# Side-chain replacements in an antibody Fv against UPF0301 protein CMK56_07480

The target was the UPF0301 protein CMK56_07480 from Pseudomonadota.

Target sequence: MTSTNLTNHFLLALPCLEGSCFEGSLTYICEHSVTTGAVGIVINKPLQAPLVSLLENVDVDAKNSDISSLPVYFGGPVQADQGFVLHRPLGSWNSTSAVTADIGLTTSKDILTALGTNGIADQSLLRDFIVSVGYAGWSPGQLEEEIVQNSWLSVKADPKIIFDTSYEKRFKAAMDSVGISMLDLASGVYGHA

Starting Fv, with VH and VL each numbered sequentially: VH: EVQLVESGGGLVQPGGSLRLSCAASGFTFSSHAIHWVRQAPGKGLEWVASIRTRRGRTYYADSVKGRFTISADTSKNTAYLQMNSLRAEDTAVYYCARVRVLVVPDSEDYWGQGTLVTVSS VL: DIQMTQSPSSLSASVGDRVTITCRASQSIEVYLAWYQQKPGKAPKLLIYSADNLYSGVPSRFSGSRSGTDFTLTISSLQPEDFATYYCQQESLGFTMTFGQGTKVEIK

Predicted starting complex, target first:
């Protein structure tokens, strides 16, 4: 598997994950290495709480009403009480881990402060974002084994699916990008990527 | 050390009023939410009201909305529950609590000892 | 509005028994459920947070699990100090609290 690095890929949850917290999930892999395993963010499971609730919990004034009703997402079961922001452009926030040259994952308060103020006037600083709590984690070798066992179908990520597609449509959009239908997925007639 | 101490409970007639206090110490009061949770004799826990102390946002259970008012004085590190138009079903032990808050990973769960409110003729 | 339904409402068990208490959420809450223990005359104490994380100072005989909207508190070997009432509670971003109706565990 040394030739397979799934950073900047989606994982589509396959039917064997029904009943788990990953049932029906589309996970964006932010990091994948042989030494640290993998880190991902589930991008299609909104929580019932609005973004203003998260901002108030971290003592950020949510003056901009346009973002206050946006959903907070369940990013995965690991550190499920910690906030994560998947965003573009990459920017220069205090804790940003680069996923690509354009996409970052940030955990520091400064990006949340910027979201909450009416002071983000320049989309070159923060154009698109998903705010989540928790992340999906895999130990070294674990993700590779789960793919071999048909837990996940991997697909190269498309930023339009992350940032320009409604959460309800993201899973189907990822399947469509590789020519797989919902019928194919349910019947088990699909290729493994 | 975090402490929450309730006071102000007692016996009151139906239609009366009572003010509960929750004195807090050992944490930055203005950065937290304070909750009131009650428990009628032999019954389960029922959330009553919450206040986010920084901006004073308040939330109420339907059973008390319009009759109870939660407030806070950050200079005294104290939250209050003003209970008006009391009814027999308001009889309970009233706890104040600071519970774990999502996205604050090291936040801790603290409850006071409770104060008994009895509404009886 | 999310409702939390606990079962059973009460149970009797002996020291050493495995005890299982369930809580069902009316809608998906992902992993965001806590378990509390309360002894008579005492404030509730947190046992489990975020479905399966053991709170500091809680004995390892307590565990939590999740399947869909069904959550389970398990006591692997009941001890005399475990006779209490147990509540599930939906964790939220801090606006409100929702409790199950409680499960009383009594000694047989």
């Amino acid at each position: 598997m040394t030739s397979t690095n799934l950073t900047n890929h989606f994982l589509l949850a396959l039917p064997c994950l029904e009943g788990s917290c990953f049932e029906g999930s589309l996970t964006y892999i932010c990091e994948h290495s042989v030494t640290t395993g993998a880190v991902g963010i589930v991008i299609n499971k909104p929580l019932q709480a609005p973004l203003v609730s998260l901002l108030e919990n971290v003592d950020v004034d949510a003056k901009n009403s346009d973002i206050s009703s946006l959903p907070v997402y369940f990013g995965g079961p690991v550190q499920a009480d910690q906030g994560f922001v998947l965003h573009r452009p990459l920017g220069s926030w205090n804790s940003t881990s680069a996923v690509t040259a354009d996409i970052g994952l940030t955990t520091s308060k400064d990006i949340l402060t910027a979201l909450g103020t009416n002071g983000i006037a320049d989309q070159s600083l923060l154009r698109d974002f998903i705010v989540s709590v928790g992340y999906a984690g895999w130990s070294p070798g674990q993700l590779e084994e789960e793919i071999v066992q048909n837990s996940w179908l991997s697909v190269k990520a498309d930023p339009k699916i992350i940032f320009d597609t409604s959460y309800e449509k993201r899973f189907k959009a990822a399947m469509d990008s590789v020519g797989i239908s919902m019928l194919d997925l349910a019947s088990g007639v699909y290729g493994h990527a | 050390e975090v402490q929450l101490v309730e006071s102000g409970g007692g016996l009151v007639q139906p239609g009366g009023s009572l003010r509960l206090s929750c004195a807090a110490s050992g944490f930055t009061f203005s950065s937290h939410a304070i909750h009131w949770v009650r428990q009628a004799p032999g019954k389960g826990l029922e959330w009553v009201a919450s206040i986010r102390t920084r901006r004073g946002r308040t939330y109420y259970a339907d059973s008390v909305k319009g009759r109870f008012t939660i407030s806070a004085d950050t200079s005294k590190n104290t939250a209050y529950l003003q209970m008006n138009s009391l009814r027999a079903e308001d009889t309970a032990v009233y706890y104040c609590a600071r519970v774990r808050v999502l996205v604050v990973p090291d936040s801790e769960d603290y409850w006071g000892q409770g104060t008994l409110v009895t509404v009886s003729s | 509005d999310i409702q939390m339904t606990q079962s059973p409402s009460s149970l009797s068990a002996s020291v050493g028994d495995r005890v299982t208490i369930t809580c069902r959420a009316s809608q998906s809450i992902e992993v965001y459920l806590a378990w509390y223990q309360q002894k008579p005359g005492k404030a509730p104490k947190l046992l489990i947070y975020s479905a399966d994380n053991l709170y500091s100072g809680v004995p390892s005989r307590f565990s939590g699990s999740r399947s869909g909207t069904d959550f389970t508190l398990t006591i692997s070997s009941l001890q005399p100090e475990d006779f209490a009432t147990y509540y599930c509670q939906q964790e939220s971003l801090g606006f409100t609290m929702t409790f199950g109706q409680g499960t009383k565990v009594e000694i047989k």

All structures and outcomes below are computed predictions, not measurements.

## Trial 1: VL F95L

The first replacement was F95L in CDR-L3, where the phenylalanine lay against S53 in a helix of the target. The modelled interface improved, and this variant became the parent sequence.

L95 kept no consistent contact with the target, so the contacts do not explain the gain. Possibly a smaller, more flexible side chain let the loop settle more easily beside the helix.

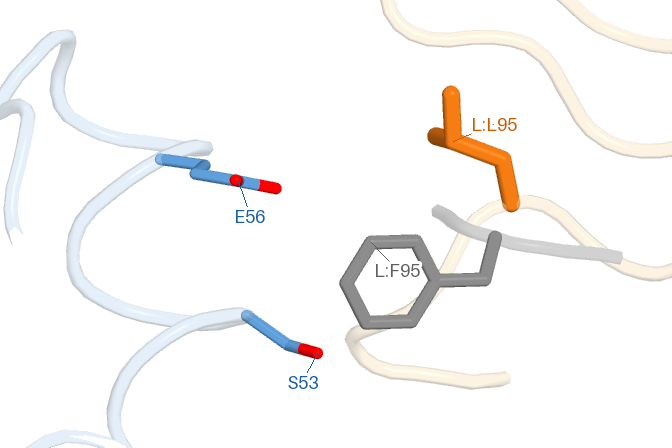
VL F95L is shown near target S53 and E56, with the old side chain in gray, the new one in orange and target residues in blue. Dashes in these pictures mark polar contacts in a single prediction; the text counts only contacts that most of the models share.

## Trial 2: VH S107N

S107N lengthened a polar side chain in CDR-H3 that had no stable contact with the target. The modelled interface was essentially unchanged, and serine was retained.

N107 just grazed target D81, while VH R52 gained a hydrogen bond to the backbone of target E56. Position 107 probably lay too near the margin for this substitution to matter.

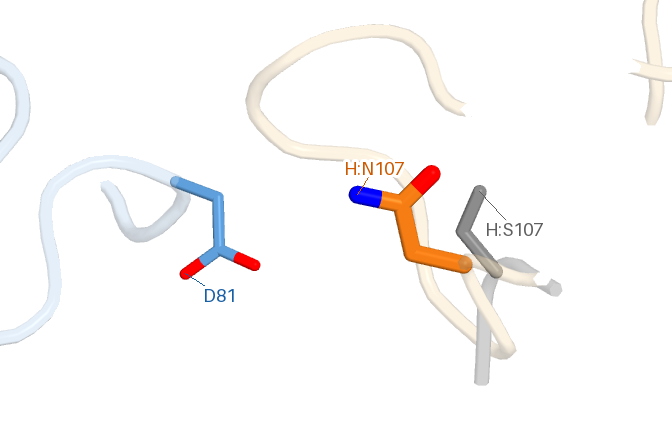
VH S107N is shown with target D81.

## Trial 3: VH V103I

V103, in CDR-H3, nestled against target L54, N57, V58 and Q82, and its backbone hydrogen-bonded to that of D81. With the replacement V103I, the modelled interface deteriorated, so valine stayed.

Isoleucine preserved these contacts except the one with N57. VH L102 now reached target V133 and VL L95 reached A49, but VH R55 lost its salt bridge to D59, and VL L93 lost both its backbone hydrogen bond to N57 and its contact with V72. Valine may already have filled the available space, so that one extra carbon shifted the surrounding loops.

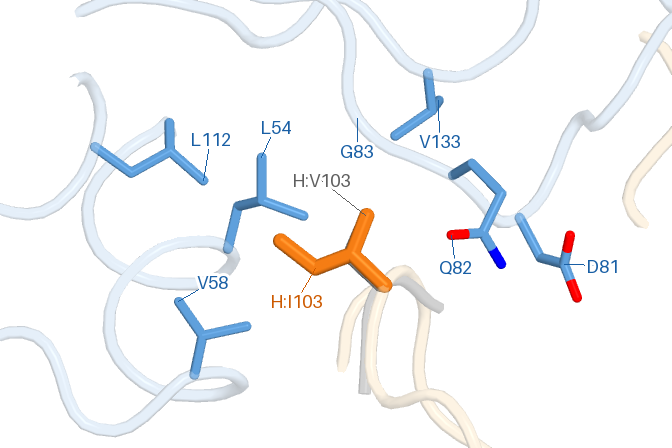
VH V103I is shown among target residues including L54, V58, D81, Q82 and V133.

## Trial 4: VH R54N and R57Y

This trial changed two CDR-H2 arginines through R54N and R57Y. R54 had formed a salt bridge with target D59, and R57 another with E56, although R57 also sat near the positively charged target K63. The modelled interface deteriorated, and neither replacement was kept.

N54 hydrogen-bonded to D59 and Y57 rested on E56 and K63, but both salt bridges were gone, as was the contact of VL L93 with target L54. Neutral groups probably complemented this acidic stretch less well, even with the repulsion from K63 relieved. The cost could not be divided between the two replacements.

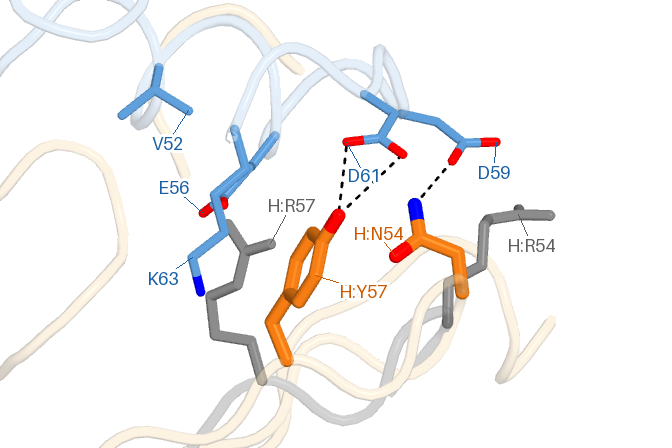
VH R54N and R57Y are shown with target V52, E56, D59, D61 and K63.

## Trial 5: VH Y59L and VL G94N

VH Y59L was paired with VL G94N in CDR-L3. The tyrosine had only brushed target E56, and the glycine had been similarly peripheral to S53. The pair left the modelled interface about the same, and the parent sequence stood.

L59 had no lasting target contact, and N94 skimmed A49 and S53. Little contact was given up or added, which plausibly accounts for the flat result.

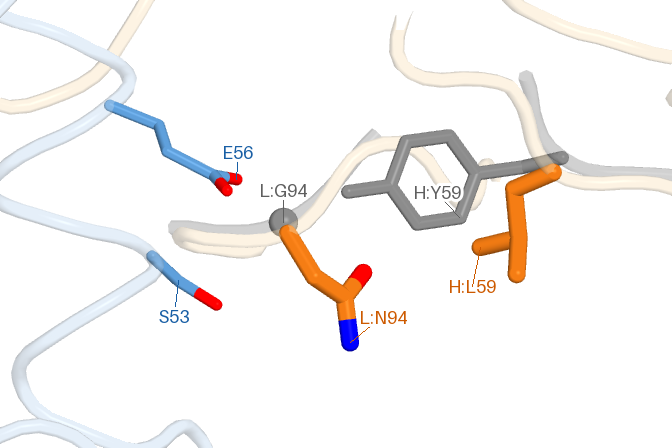
VH Y59L and VL G94N are shown beside target S53 and E56.

## Trial 6: VH R52K

R52K exchanged one basic residue for another in CDR-H2. The arginine had lain across target E56 and N57 and hydrogen-bonded to N57. The modelled interface deteriorated, and arginine remained.

Lysine still made a hydrogen bond to N57 but no longer packed against either residue, and VL L93 lost contact with target L54. Charge alone seemed insufficient. Arginine ends in a broad, flat guanidinium group, which may have covered the helix surface in a way that lysine's compact amine could not.

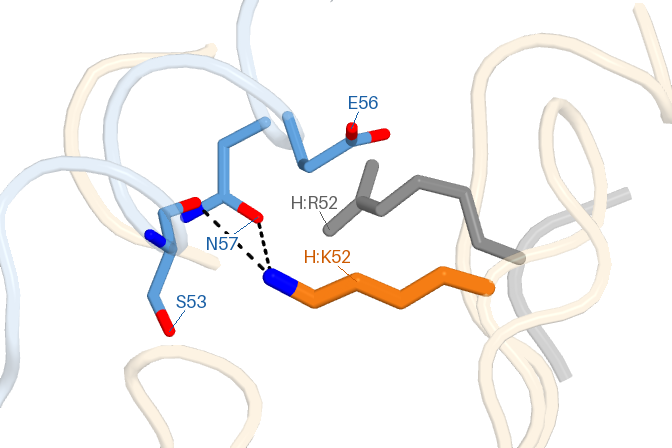
VH R52K is shown with target S53, E56 and N57.

## Trial 7: VL Q27S

In CDR-L1, Q27S shortened a side chain that hydrogen-bonded to target Q48. There was no appreciable change in the modelled interface, and the replacement was not adopted.

Serine made only glancing contact with Q48. The lost bond was apparently worth little, as is common at the edge of an interface, where water can satisfy the same polar groups.

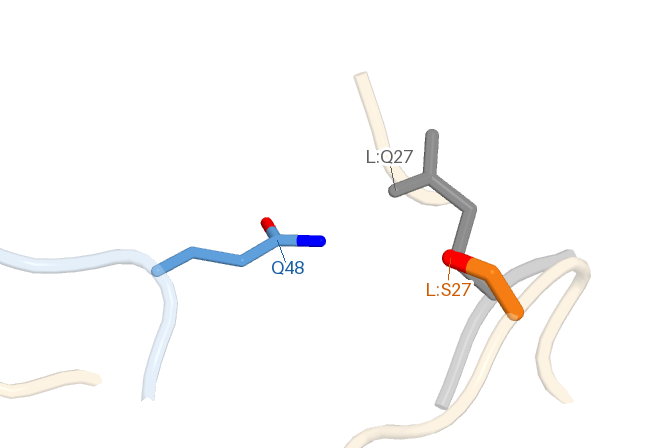
VL Q27S is shown with target Q48.

## Trial 8: VL E30F and V31I

E30F and V31I altered adjacent CDR-L1 residues. E30 had formed a salt bridge with target K45 and leaned on L47 and F74, while V31 also touched F74. The modelled interface deteriorated sharply, and both replacements were discarded.

The Fv could no longer be placed reliably on the target, so no new contacts could be read. Removing the charge partner of K45 or crowding F74 with larger side chains might have been responsible, but the trial did not separate these possibilities.

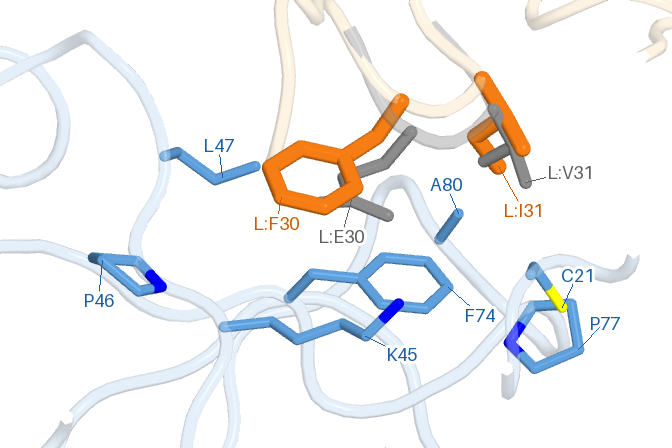
VL E30F and V31I are shown with target residues including K45, L47 and F74.

## Trial 9: VL Y32F and G94D

Y32F in CDR-L1 came together with G94D in CDR-L3. Y32 had sat against target L47, F74, A80 and V133 and hydrogen-bonded to the backbone of A80, whereas G94 had scarcely reached S53. Here the modelled interface improved, and both replacements entered the parent sequence.

F32 kept the ring's packing without the hydrogen bond, and D94 lightly touched A49 and S53. VH R55 traded its salt bridge with target D61 for one with E56, VH V103 gained contact with V133, and VH L102 lost contact with D81. The nonpolar patch may have suited a ring without a hydroxyl, which is costly to strip of water. Neither replacement was tested alone, however, so neither can take the credit.

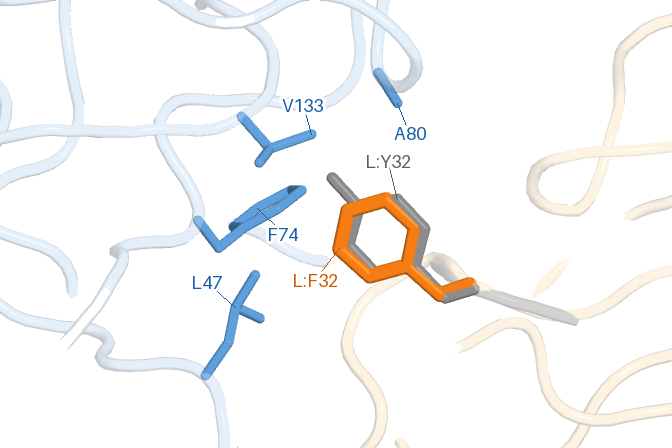
VL Y32F is shown with target L47, F74, A80 and V133.

## Trial 10: VH R52Q and VL L93E

VH R52Q was combined with VL L93E in CDR-L3. R52 had rested on target E56 and hydrogen-bonded to N57. L93 had fitted against target A49, L54 and V72, with its backbone also bonded to N57. A large deterioration of the modelled interface followed, and the parent sequence was kept.

The prediction gave no dependable arrangement of the complex. Glutamate would have brought a charge into nonpolar surroundings, while glutamine removed the guanidinium group whose loss had already seemed costly in trial 6. Both could have contributed.

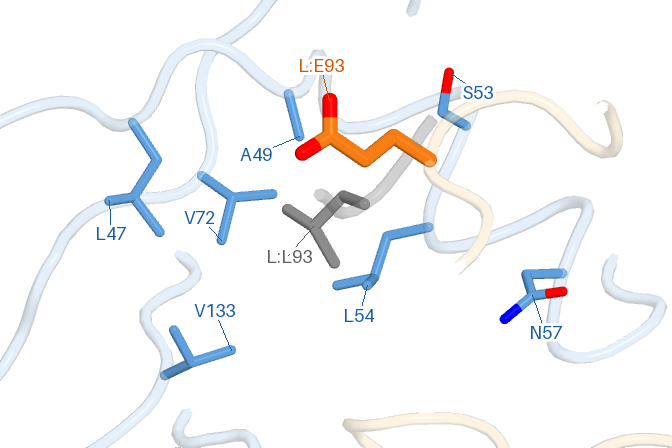
VL L93E is shown among target residues including A49, L54, N57 and V72.

## Trial 11: VH R52S

R52S, made on its own, cut back the arginine that contacted target E56 and N57. The modelled interface deteriorated, and serine was not carried forward.

S52 made no persistent target contact. In VH, R55 lost its salt bridge to target E56 and gained a hydrogen bond to the D59 backbone, while R57 touched E56 and V103 touched G83. VL Q27 lost its bond to target Q48. Taken with the lysine and glutamine variants, this suggested that position 52 depended on arginine's reach and shape.

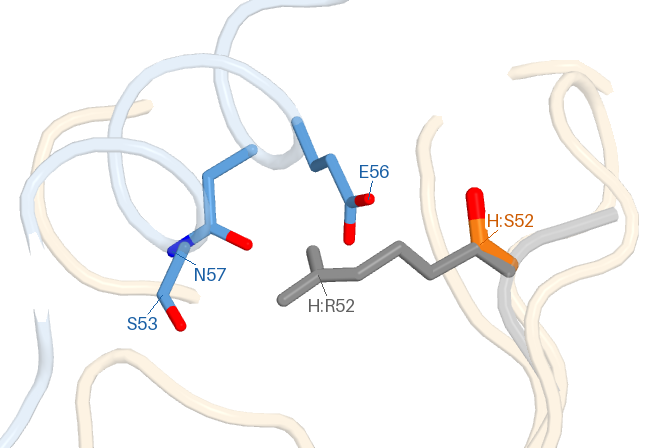
VH R52S is shown with target S53, E56 and N57.

## Trial 12: VL S50L

S50L put a larger, nonpolar residue in CDR-L2, where serine had made only faint contact with target A80. The modelled interface improved, and L50 joined the parent sequence.

Leucine packed against target A80 and D81. VH L102 regained its contact with D81, and VH V103 touched N57 while losing V133. The longer side chain probably filled space that serine had left open beside this target loop. Because it was made alone, the gain could be assigned to this replacement.

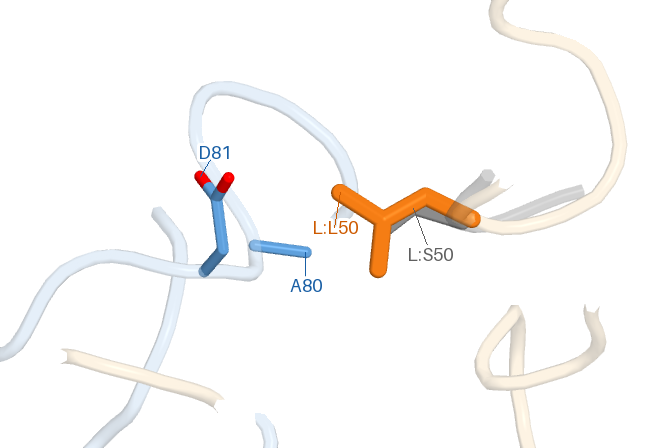
VL S50L is shown with target A80 and D81.

## Trial 13: VH R100K

In CDR-H3, R100K changed the arginine that formed a salt bridge with target D81. The modelled interface held roughly steady, and the parent sequence kept R100.

Lysine only just reached D81, and VH V101 lost contact with target N57. Either the salt bridge contributed little or a nearby positive charge was enough. Compared with trial 6, this showed how differently the same substitution can fare at two sites.

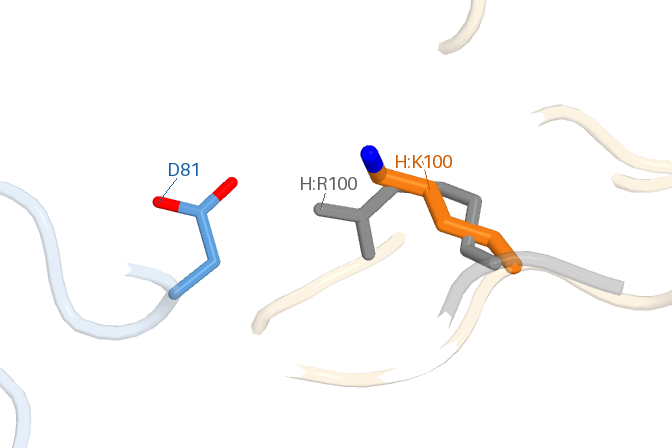
VH R100K is shown with target D81.

## Trial 14: VL V31W and Y49I

V31W in CDR-L1 was made alongside the framework replacement Y49I. V31 had lain against target F74, and Y49 had grazed D81. The modelled interface deteriorated markedly, and neither was retained.

Tryptophan spread over target C21, F74 and P77, I49 had no regular target contact, and VH V103 lost contact with N57. Broader contact at position 31 therefore did not ensure a better design. The bulky ring may have displaced the Fv, or removing Y49 may have left neighbouring loops less supported. As in trial 8, the enlargement at position 31 was not isolated.

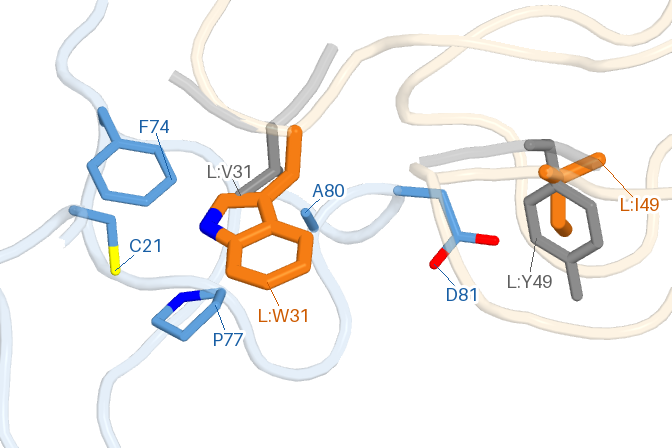
VL V31W and Y49I are shown with target C21, F74, P77, A80 and D81.

## Trial 15: VL Q27H

Q27H changed a CDR-L1 glutamine that by now had only marginal contact with target Q48. It made no real difference to the modelled interface, and glutamine stayed.

Histidine did not engage the target consistently. Like the serine variant, it suggested that this position contributed little.

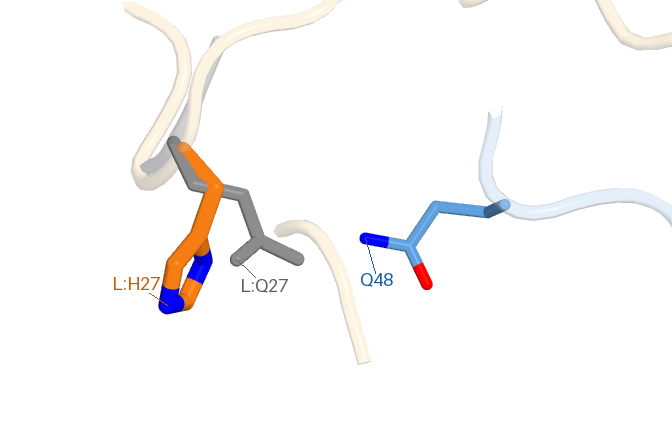
VL Q27H is shown with target Q48.

## The resulting design and the target's preferences

The best design came from trial 12 and carried VL Y32F, S50L, G94D and F95L, with VH unchanged. Its interface was confidently predicted and greatly improved over the start, and in this model VL D94 hydrogen-bonded to target S53.

Final Fv: VH: EVQLVESGGGLVQPGGSLRLSCAASGFTFSSHAIHWVRQAPGKGLEWVASIRTRRGRTYYADSVKGRFTISADTSKNTAYLQMNSLRAEDTAVYYCARVRVLVVPDSEDYWGQGTLVTVSS VL: DIQMTQSPSSLSASVGDRVTITCRASQSIEVFLAWYQQKPGKAPKLLIYLADNLYSGVPSRFSGSRSGTDFTLTISSLQPEDFATYYCQQESLDLTMTFGQGTKVEIK

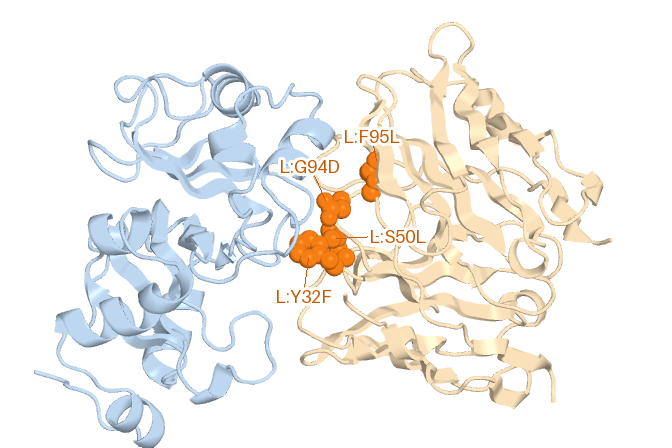
The final complex is shown with the target in pale blue, the Fv in pale orange and side chains differing from the start as orange spheres.

The predictions favored a closely fitted nonpolar center: valine at VH 103 against target L54 and V58, leucine at VL 93 against A49, L54 and V72, and an aromatic ring at VL 32 against L47, F74, A80 and V133. Backbone hydrogen bonds from VH V103 to target D81, and from VH L102 and VL L93 to target N57, accompanied this packing. Leucine was preferred to serine at VL 50, beside target A80 and D81, and to phenylalanine at VL 95.

Around that center, the predictions favored complementary charge, with arginine specifically at VH 52 and a basic CDR-H2 facing target E56 and D59. VL E30 opposite target K45 and the small VL V31 were best left alone, although that evidence came from paired replacements. VL 27, VH 100 and VH 107 tolerated the changes tried. The changes to avoid were extra bulk at VH 103, loss of VH R52 and, less certainly, neutralizing VH R54 and R57, enlarging VL 31 or placing a charge at VL 93.